Researcher: The target is a Na+-translocating membrane potential-generating system MpsC domain-containing protein from Oscillatoriales: MKQTNLANAEELICEQIQHIYVQQLEQELSQISCRIFDRILIFVLEGVITPPENLLNQNNHLRLVSQVRSVFDRMIQPKIQDLIEQTLNVTVIDFLCDTTIDTSRTGAIVIFEFQCRRSDLNISDDSNYN

The starting binder is an antibody Fv: VH: QVQLQESGPGLVKPSETLSLTCTVSGFDDFMLEIHWVRQAPGKGLEWLGVIRTTGSTTYNTPFTSRLTISVDTSKNQFSLKLSSVTAADTAVYYCAREDHGALLHWGQGTLVTVSS VL: EIVLTQSPDFQSVTPKEKVTITCRASQSVRRFLHWYQQKPDQSPKLLIKHASELQSGIPSRFSGSGSGTDFTLTINSLEAEDAATYYCQQHYSRRSTFGQGTKLEIK

Computed backbone of the complex, before any changes:
Amino acid sequence: MKQTNLANAEELICEQIQHIYVQQLEQELSQISCRIFDRILIFVLEGVITPPENLLNQNNHLRLVSQVRSVFDRMIQPKIQDLIEQTLNVTVIDFLCDTTIDTSRTGAIVIFEFQCRRSDLNISDDSNYN
Amino acid sequence: QVQLQESGPGLVKPSETLSLTCTVSGFDDFMLEIHWVRQAPGKGLEWLGVIRTTGSTTYNTPFTSRLTISVDTSKNQFSLKLSSVTAADTAVYYCAREDHGALLHWGQGTLVTVSS
Amino acid sequence: EIVLTQSPDFQSVTPKEKVTITCRASQSVRRFLHWYQQKPDQSPKLLIKHASELQSGIPSRFSGSGSGTDFTLTINSLEAEDAATYYCQQHYSRRSTFGQGTKLEIK
């Protein structure tokens, strides 16, 4: 897989993940990292915890904030999976995700049925730059 | 394959509530995000609001006190209610389905006239 | 609120000419800018999504470009059927907005 097209796909996925968080949770992420390797996509999201969740956490409502976060992550995960499948033209077979509340970080390992190929990337027509 | 159809009364009296229904067919249930857009005669498109797959709604700022968008998932029907209408609310009302951020599927629109 | 300002408001054009319509956003919408065509008594029709991605079934004479705040819709060789009103829309923010529209007529 050529580095330039894969890097463009990684950047597009990051941009779209930001859009999902803004649309669904009104939350701007401070950093988004994404790397595609073999039949795996790894991503890390920084700044995922919303202001109400921070308030609950700071006031030791730990069980409640954990439940809220679990619900948010389950609502978001299908949208990220659809984005990945459409962008890379792959089938996701595993989506392993967890969030650390105290560090405001979500990490995921997404596993495809088959290795992602450059010819299978569903990238915009104006991507003829690099 | 996705089809949207707006329905409701074509005439509403001032100060009453405008109530419309959007029926959606040929769709993937868990991915429905429905927008309402209106167009006064001879004017441009005005975005009213959206209801998301989570049930979350966002309304255009001028309408936050008067507008309610809801869904009946058992019937795949989306509703718009606009209270305290005036002649300024006379418009063609559209429902539209979001697909990857853009409004791909539109209903035919329904004209609602606000008149005594 | 993100305001979209289209230019021009109106243009009378000759068939086969190249037509350019611009949309300027009051703040960055990245690439979440979409273009629609609306003919009289019809619903809007999606032409371009994400600034430059041509929607399936739309003629290749239509193209879009831009990112951030400045966007352009181009009709490379105008046809009579392209007489319509064109709208840009942003959905970067949770409150979406439309531009005021650009009406194209055939000379």

Where do they meet?

Modeller: At a mostly helical surface, around target residues E15 to E28 and M75 to Q86, plus S124 and D126. Binder residues are marked VH or VL, and numbering is sequential along each chain. Every structure and effect here is computed rather than measured. Each mutant is compared with the parent, the best design so far.

Researcher: Is VL F32V worth making?

Modeller: Probably not; binding is predicted to fall sharply. VL F32, in CDR-L1, rests against target E15, Q16 and H19. The mutant has no reliable pose, plausibly because valine cannot cover that stretch of helix as an aromatic ring does.

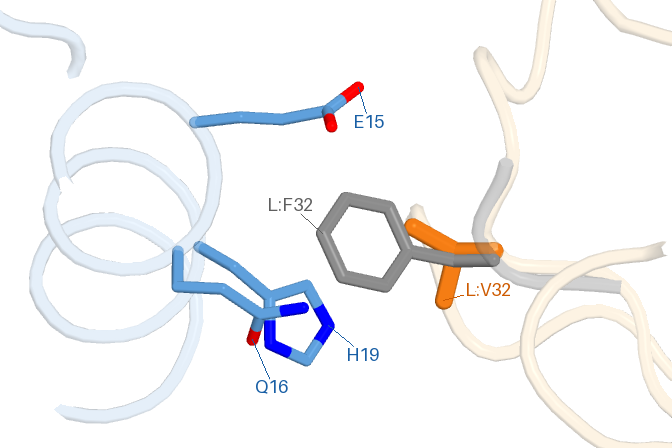
VL F32V overlaid on the parent's pose, with the old side chain gray, the new one orange, and target E15, Q16 and H19 blue. Here and below, any dashes link polar atoms that lie close in one sampled model; only those that persist from model to model count as bonds in the text.

Researcher: Is VL R30K+Y92T an upgrade or a downgrade?

Modeller: A large predicted downgrade. VL R30 in CDR-L1 only grazes target E15 and Q18, while VL Y92 in CDR-L3 hydrogen-bonds to target E28. The mutant's placement is uncertain. Threonine may be too short for that bond, but this pair cannot separate the two substitutions.

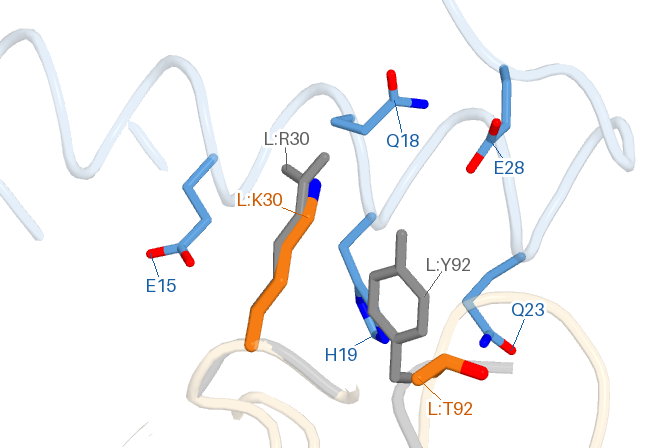
VL R30K+Y92T overlaid on the parent's pose, with target E15, Q18, H19, Q23 and E28.

Researcher: How does VL R94E alter recognition of the target?

Modeller: Predicted recognition worsens greatly. VL R94 in CDR-L3 lies against target V22, Q23 and E26 and hydrogen-bonds to the Q23 backbone. Glutamate yields no dependable pose; it lacks arginine's donor groups and may repel E26.

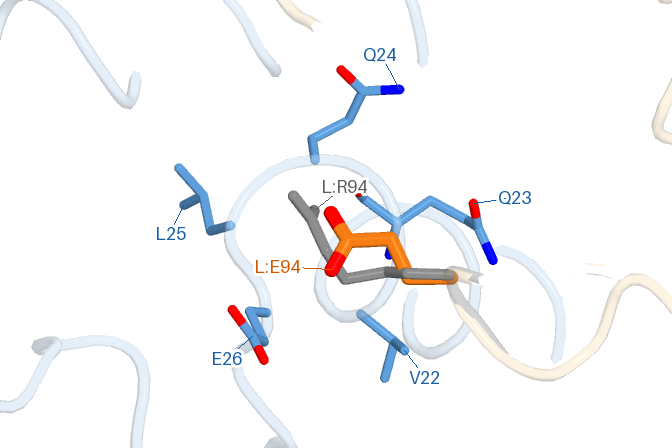
VL R94E overlaid on the parent's pose, with target V22 to E26.

Researcher: Would an uncharged replacement, VL R94L, be worthwhile?

Modeller: Probably not; much weaker binding is expected, with no settled pose. Leucine adds no negative charge, so the position seems to need something arginine supplies, perhaps reach, hydrogen bonding or positive charge.

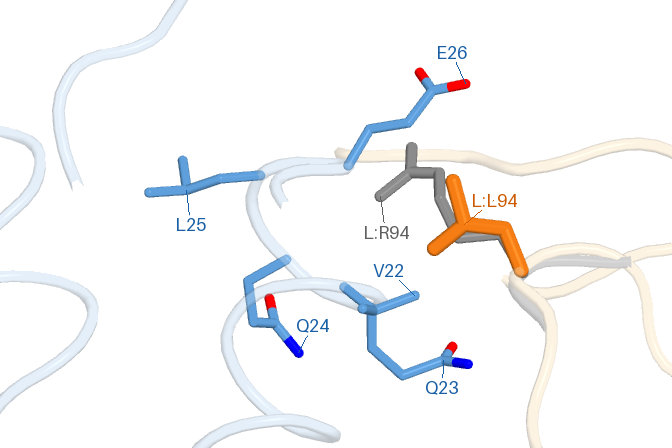
VL R94L overlaid on the parent's pose, with target V22 to E26.

Researcher: Is VH E33L a step up or down?

Modeller: A long step down in predicted binding. VH E33 in CDR-H1 hydrogen-bonds to target Q24 and forms a salt bridge with target K79. Leucine's side chain can do neither, which may explain why no convincing complex emerges.

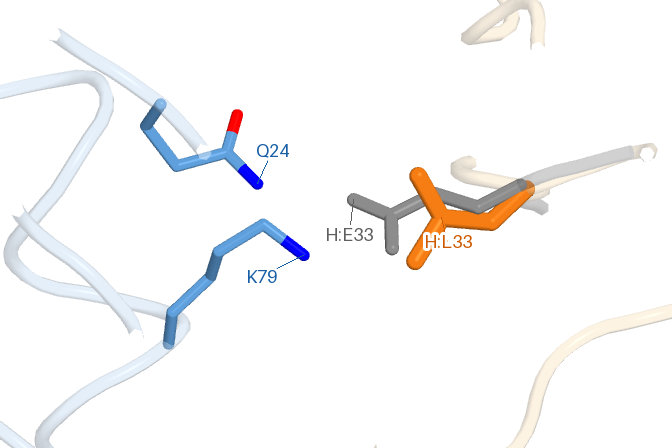
VH E33L overlaid on the parent's pose, with target Q24 and K79.

Researcher: What does VH D28E + VL R94K do to recognition?

Modeller: Modelled recognition becomes far worse, and the pose uncertain. VH D28 in CDR-H1 has no consistent target contact. Lysine keeps the charge of VL R94 but lacks its guanidinium group, so it may hold target Q23 less well. Either substitution could be responsible, though.

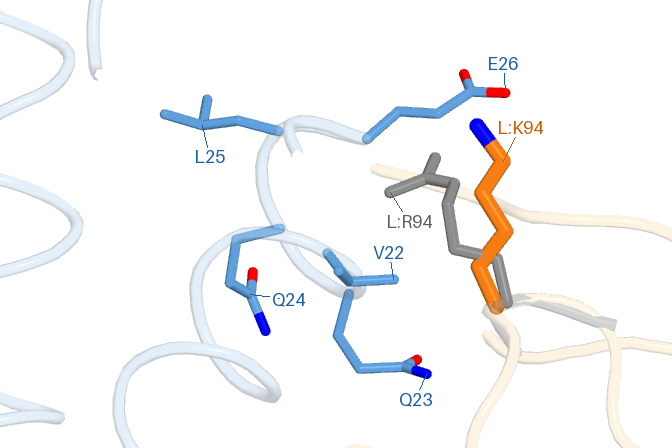
VL R94K overlaid on the parent's pose, with target V22 to E26.

Researcher: Is there a case for VH R52T?

Modeller: Probably not; a large loss of binding is predicted. VH R52 in CDR-H2 hydrogen-bonds to the backbone of target Q23. Threonine likely cannot span that distance, and the mutant cannot be placed reliably.

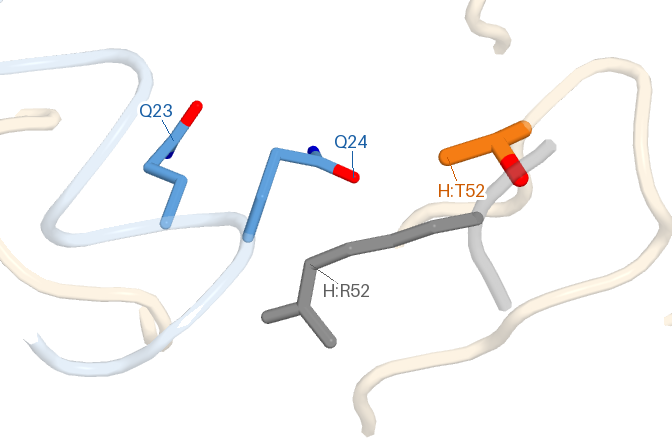
VH R52T with target Q23 and Q24.

Researcher: VH E33Q: upgrade or downgrade?

Modeller: A steep downgrade in computed binding, again without a trustworthy pose. Glutamine keeps glutamate's size and could still hydrogen-bond to target Q24, but cannot form the salt bridge to K79. Together with leucine, it suggests that the negative charge matters.

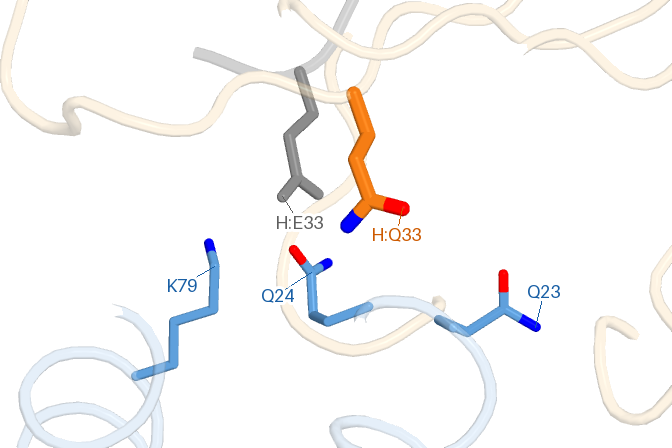
VH E33Q with target Q23, Q24 and K79.

Researcher: How does recognition respond to VL H91Y+R94S?

Modeller: It is predicted to deteriorate badly, leaving no clear binding mode. VL H91 in CDR-L3 hydrogen-bonds through its backbone to target H19. Tyrosine might crowd the loop, but losing VL R94 could suffice, given the single substitutions there.

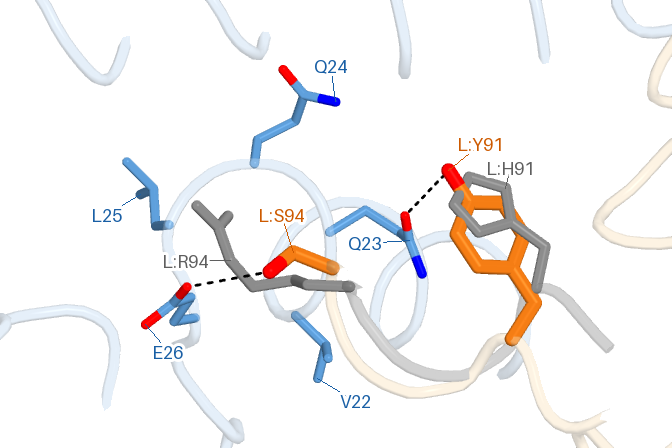
VL H91Y+R94S with target V22 to E26.

Researcher: Is VL H91S worth it?

Modeller: Probably, yes. A gain in binding is predicted, and this becomes the parent. Serine keeps the backbone bond to target H19 while the pose shifts. VH T54 now meets target Q24, and both VH D99 and framework residue VL K49 hydrogen-bond to target Q86, although VL R94 loses its packing against target V22. The smaller side chain may let the Fv settle more favorably.

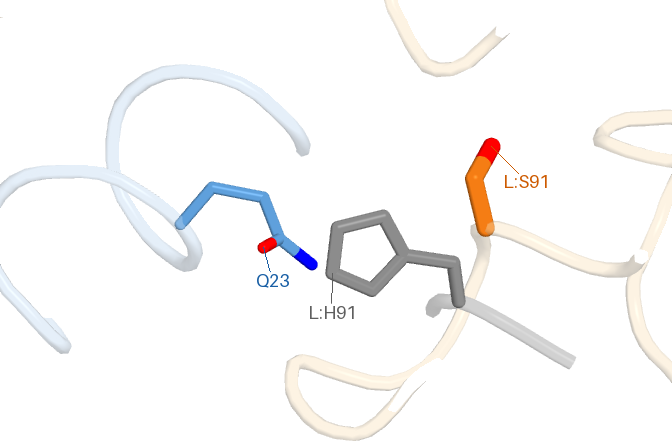
VL H91S with target Q23.

Researcher: Does VH S56T + VL R31H move binding up or down?

Modeller: Far down, by prediction, with no dependable pose. VH S56 in CDR-H2 makes no lasting target contact. VL R31 in CDR-L1, which initially pairs with target D126, forms a salt bridge with target E15 in this parent. Shorter, mostly neutral histidine probably forfeits it, though its effect is not isolated.

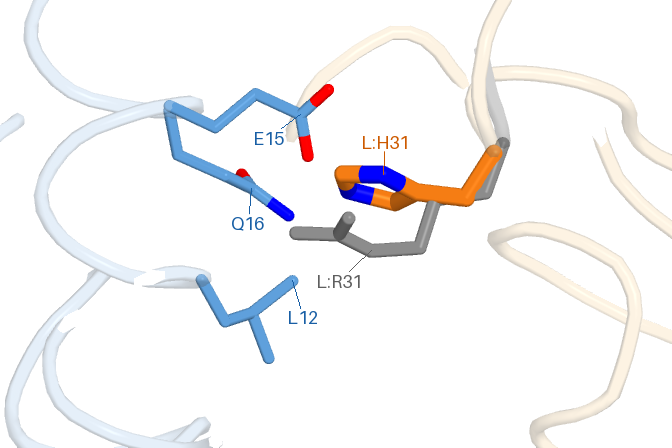
VL R31H overlaid on the parent's pose, with target L12, E15 and Q16.

Researcher: How does VL R30K alone affect recognition?

Modeller: Predicted recognition improves, and the substitution is carried forward. Arginine and lysine both sit against target E15, and both complement its charge, so the contacts do not explain the gain.

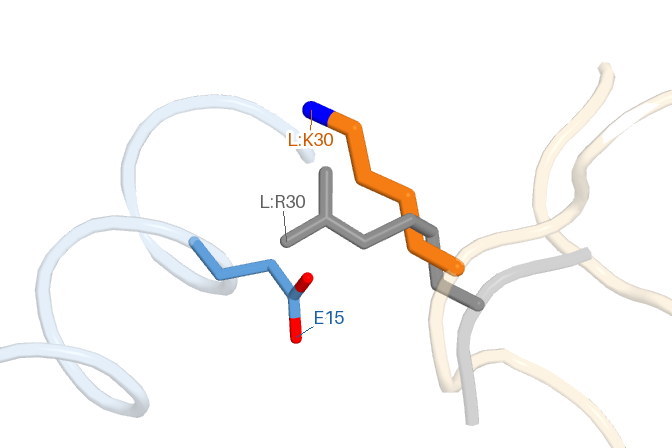
VL R30K with target E15.

Researcher: Would VH T53S pay off?

Modeller: Probably not; binding is predicted to fall. VH T53 in CDR-H2 brushes target Q24, and serine brushes Q24 and K79. VH H100 gains packing against target D82 and a hydrogen bond to target Q86, while VL K49 loses its bond to Q86. That exchange does not clearly account for the decline.

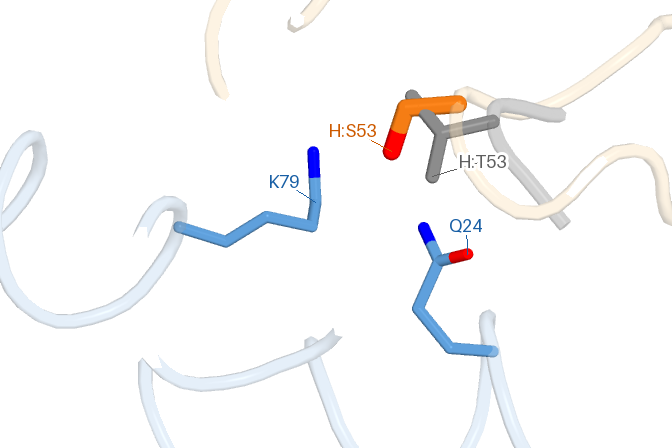
VH T53S with target Q24 and K79.

Researcher: Is VH E33D+D99N an upgrade or a downgrade?

Modeller: A predicted upgrade, and the new parent. VH D33 keeps the negative charge and the bonds to target Q24 and K79. In CDR-H3, VH D99 sits near the similarly charged target D82; asparagine removes that likely repulsion and still bonds to target Q86.

VH T53 gains packing and a hydrogen bond with target K79, and VH T54 bonds to the target Q24 backbone. Meanwhile, VH M31 loses its packing against target P78 and K79, and VL Y92 its backbone bond to target Q23. Neither substitution can be credited alone.

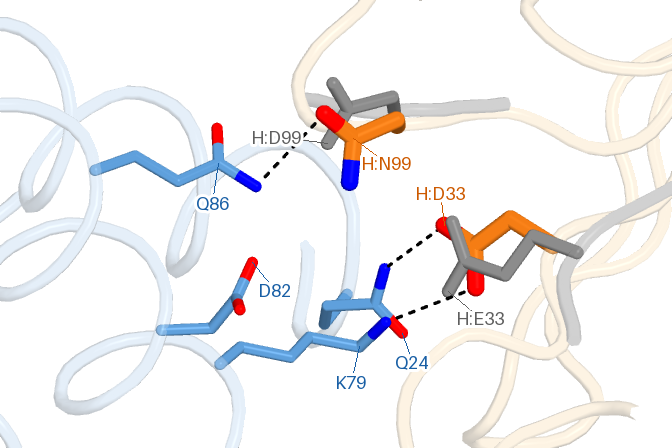
VH E33D+D99N with target Q24, K79, D82 and Q86.

Researcher: How does VL Y92T alone change recognition?

Modeller: Recognition is predicted to worsen severely, and the pose becomes unreliable. Here VL Y92 only skims target H19 and Q23, too little to explain such a loss. Its ring may help shape CDR-L3. This also makes Y92T the likelier culprit in the earlier pairing with VL R30K.

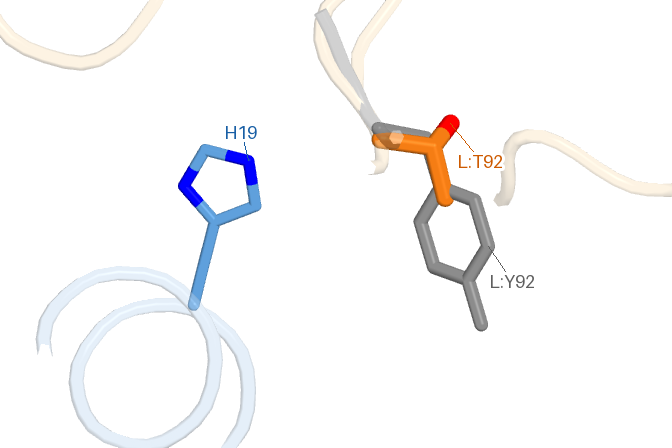
VL Y92T overlaid on the parent's pose, with target H19.

Researcher: Which design comes out best overall?

Modeller: The one with VH E33D+D99N and VL R30K+H91S, which has a confidently modelled interface and far better predicted binding than the start: VH: QVQLQESGPGLVKPSETLSLTCTVSGFDDFMLDIHWVRQAPGKGLEWLGVIRTTGSTTYNTPFTSRLTISVDTSKNQFSLKLSSVTAADTAVYYCARENHGALLHWGQGTLVTVSS VL: EIVLTQSPDFQSVTPKEKVTITCRASQSVKRFLHWYQQKPDQSPKLLIKHASELQSGIPSRFSGSGSGTDFTLTINSLEAEDAATYYCQQSYSRRSTFGQGTKLEIK

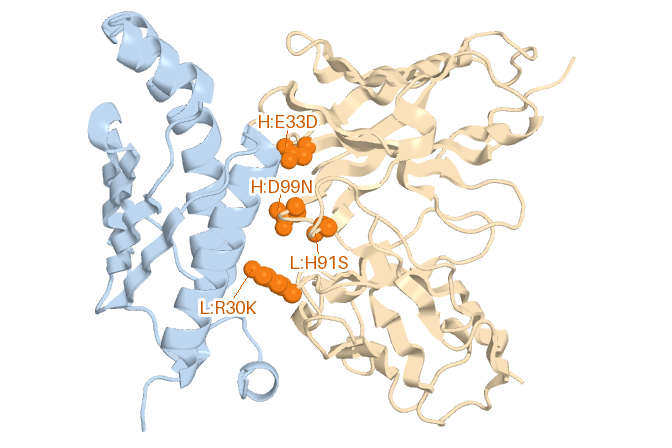
The final complex, target pale blue and binder pale orange, with side chains that differ from the start as orange spheres.

Researcher: What does this target want from a binder?

Modeller: The predictions favor an acidic side chain at VH 33 facing target K79, and arginines at VH 52 and VL 94 bonding to the target Q23 backbone, the latter also pairing with target E26. They favor aromatic VL F32 across target E15, Q16 and H19, tyrosine at VL 92, small serine at VL 91, and lysine at VL 30 beside target E15. Threonine is preferred to serine at VH 53. Neutral, polar VH N99 near target D82 and Q86, and positive VL R31, are supported only by paired substitutions.

They argue against neutralising VH 33, replacing VH R52 or VL R94, or trading the rings at VL 32 and 92 for small side chains, even where direct contact looks slight.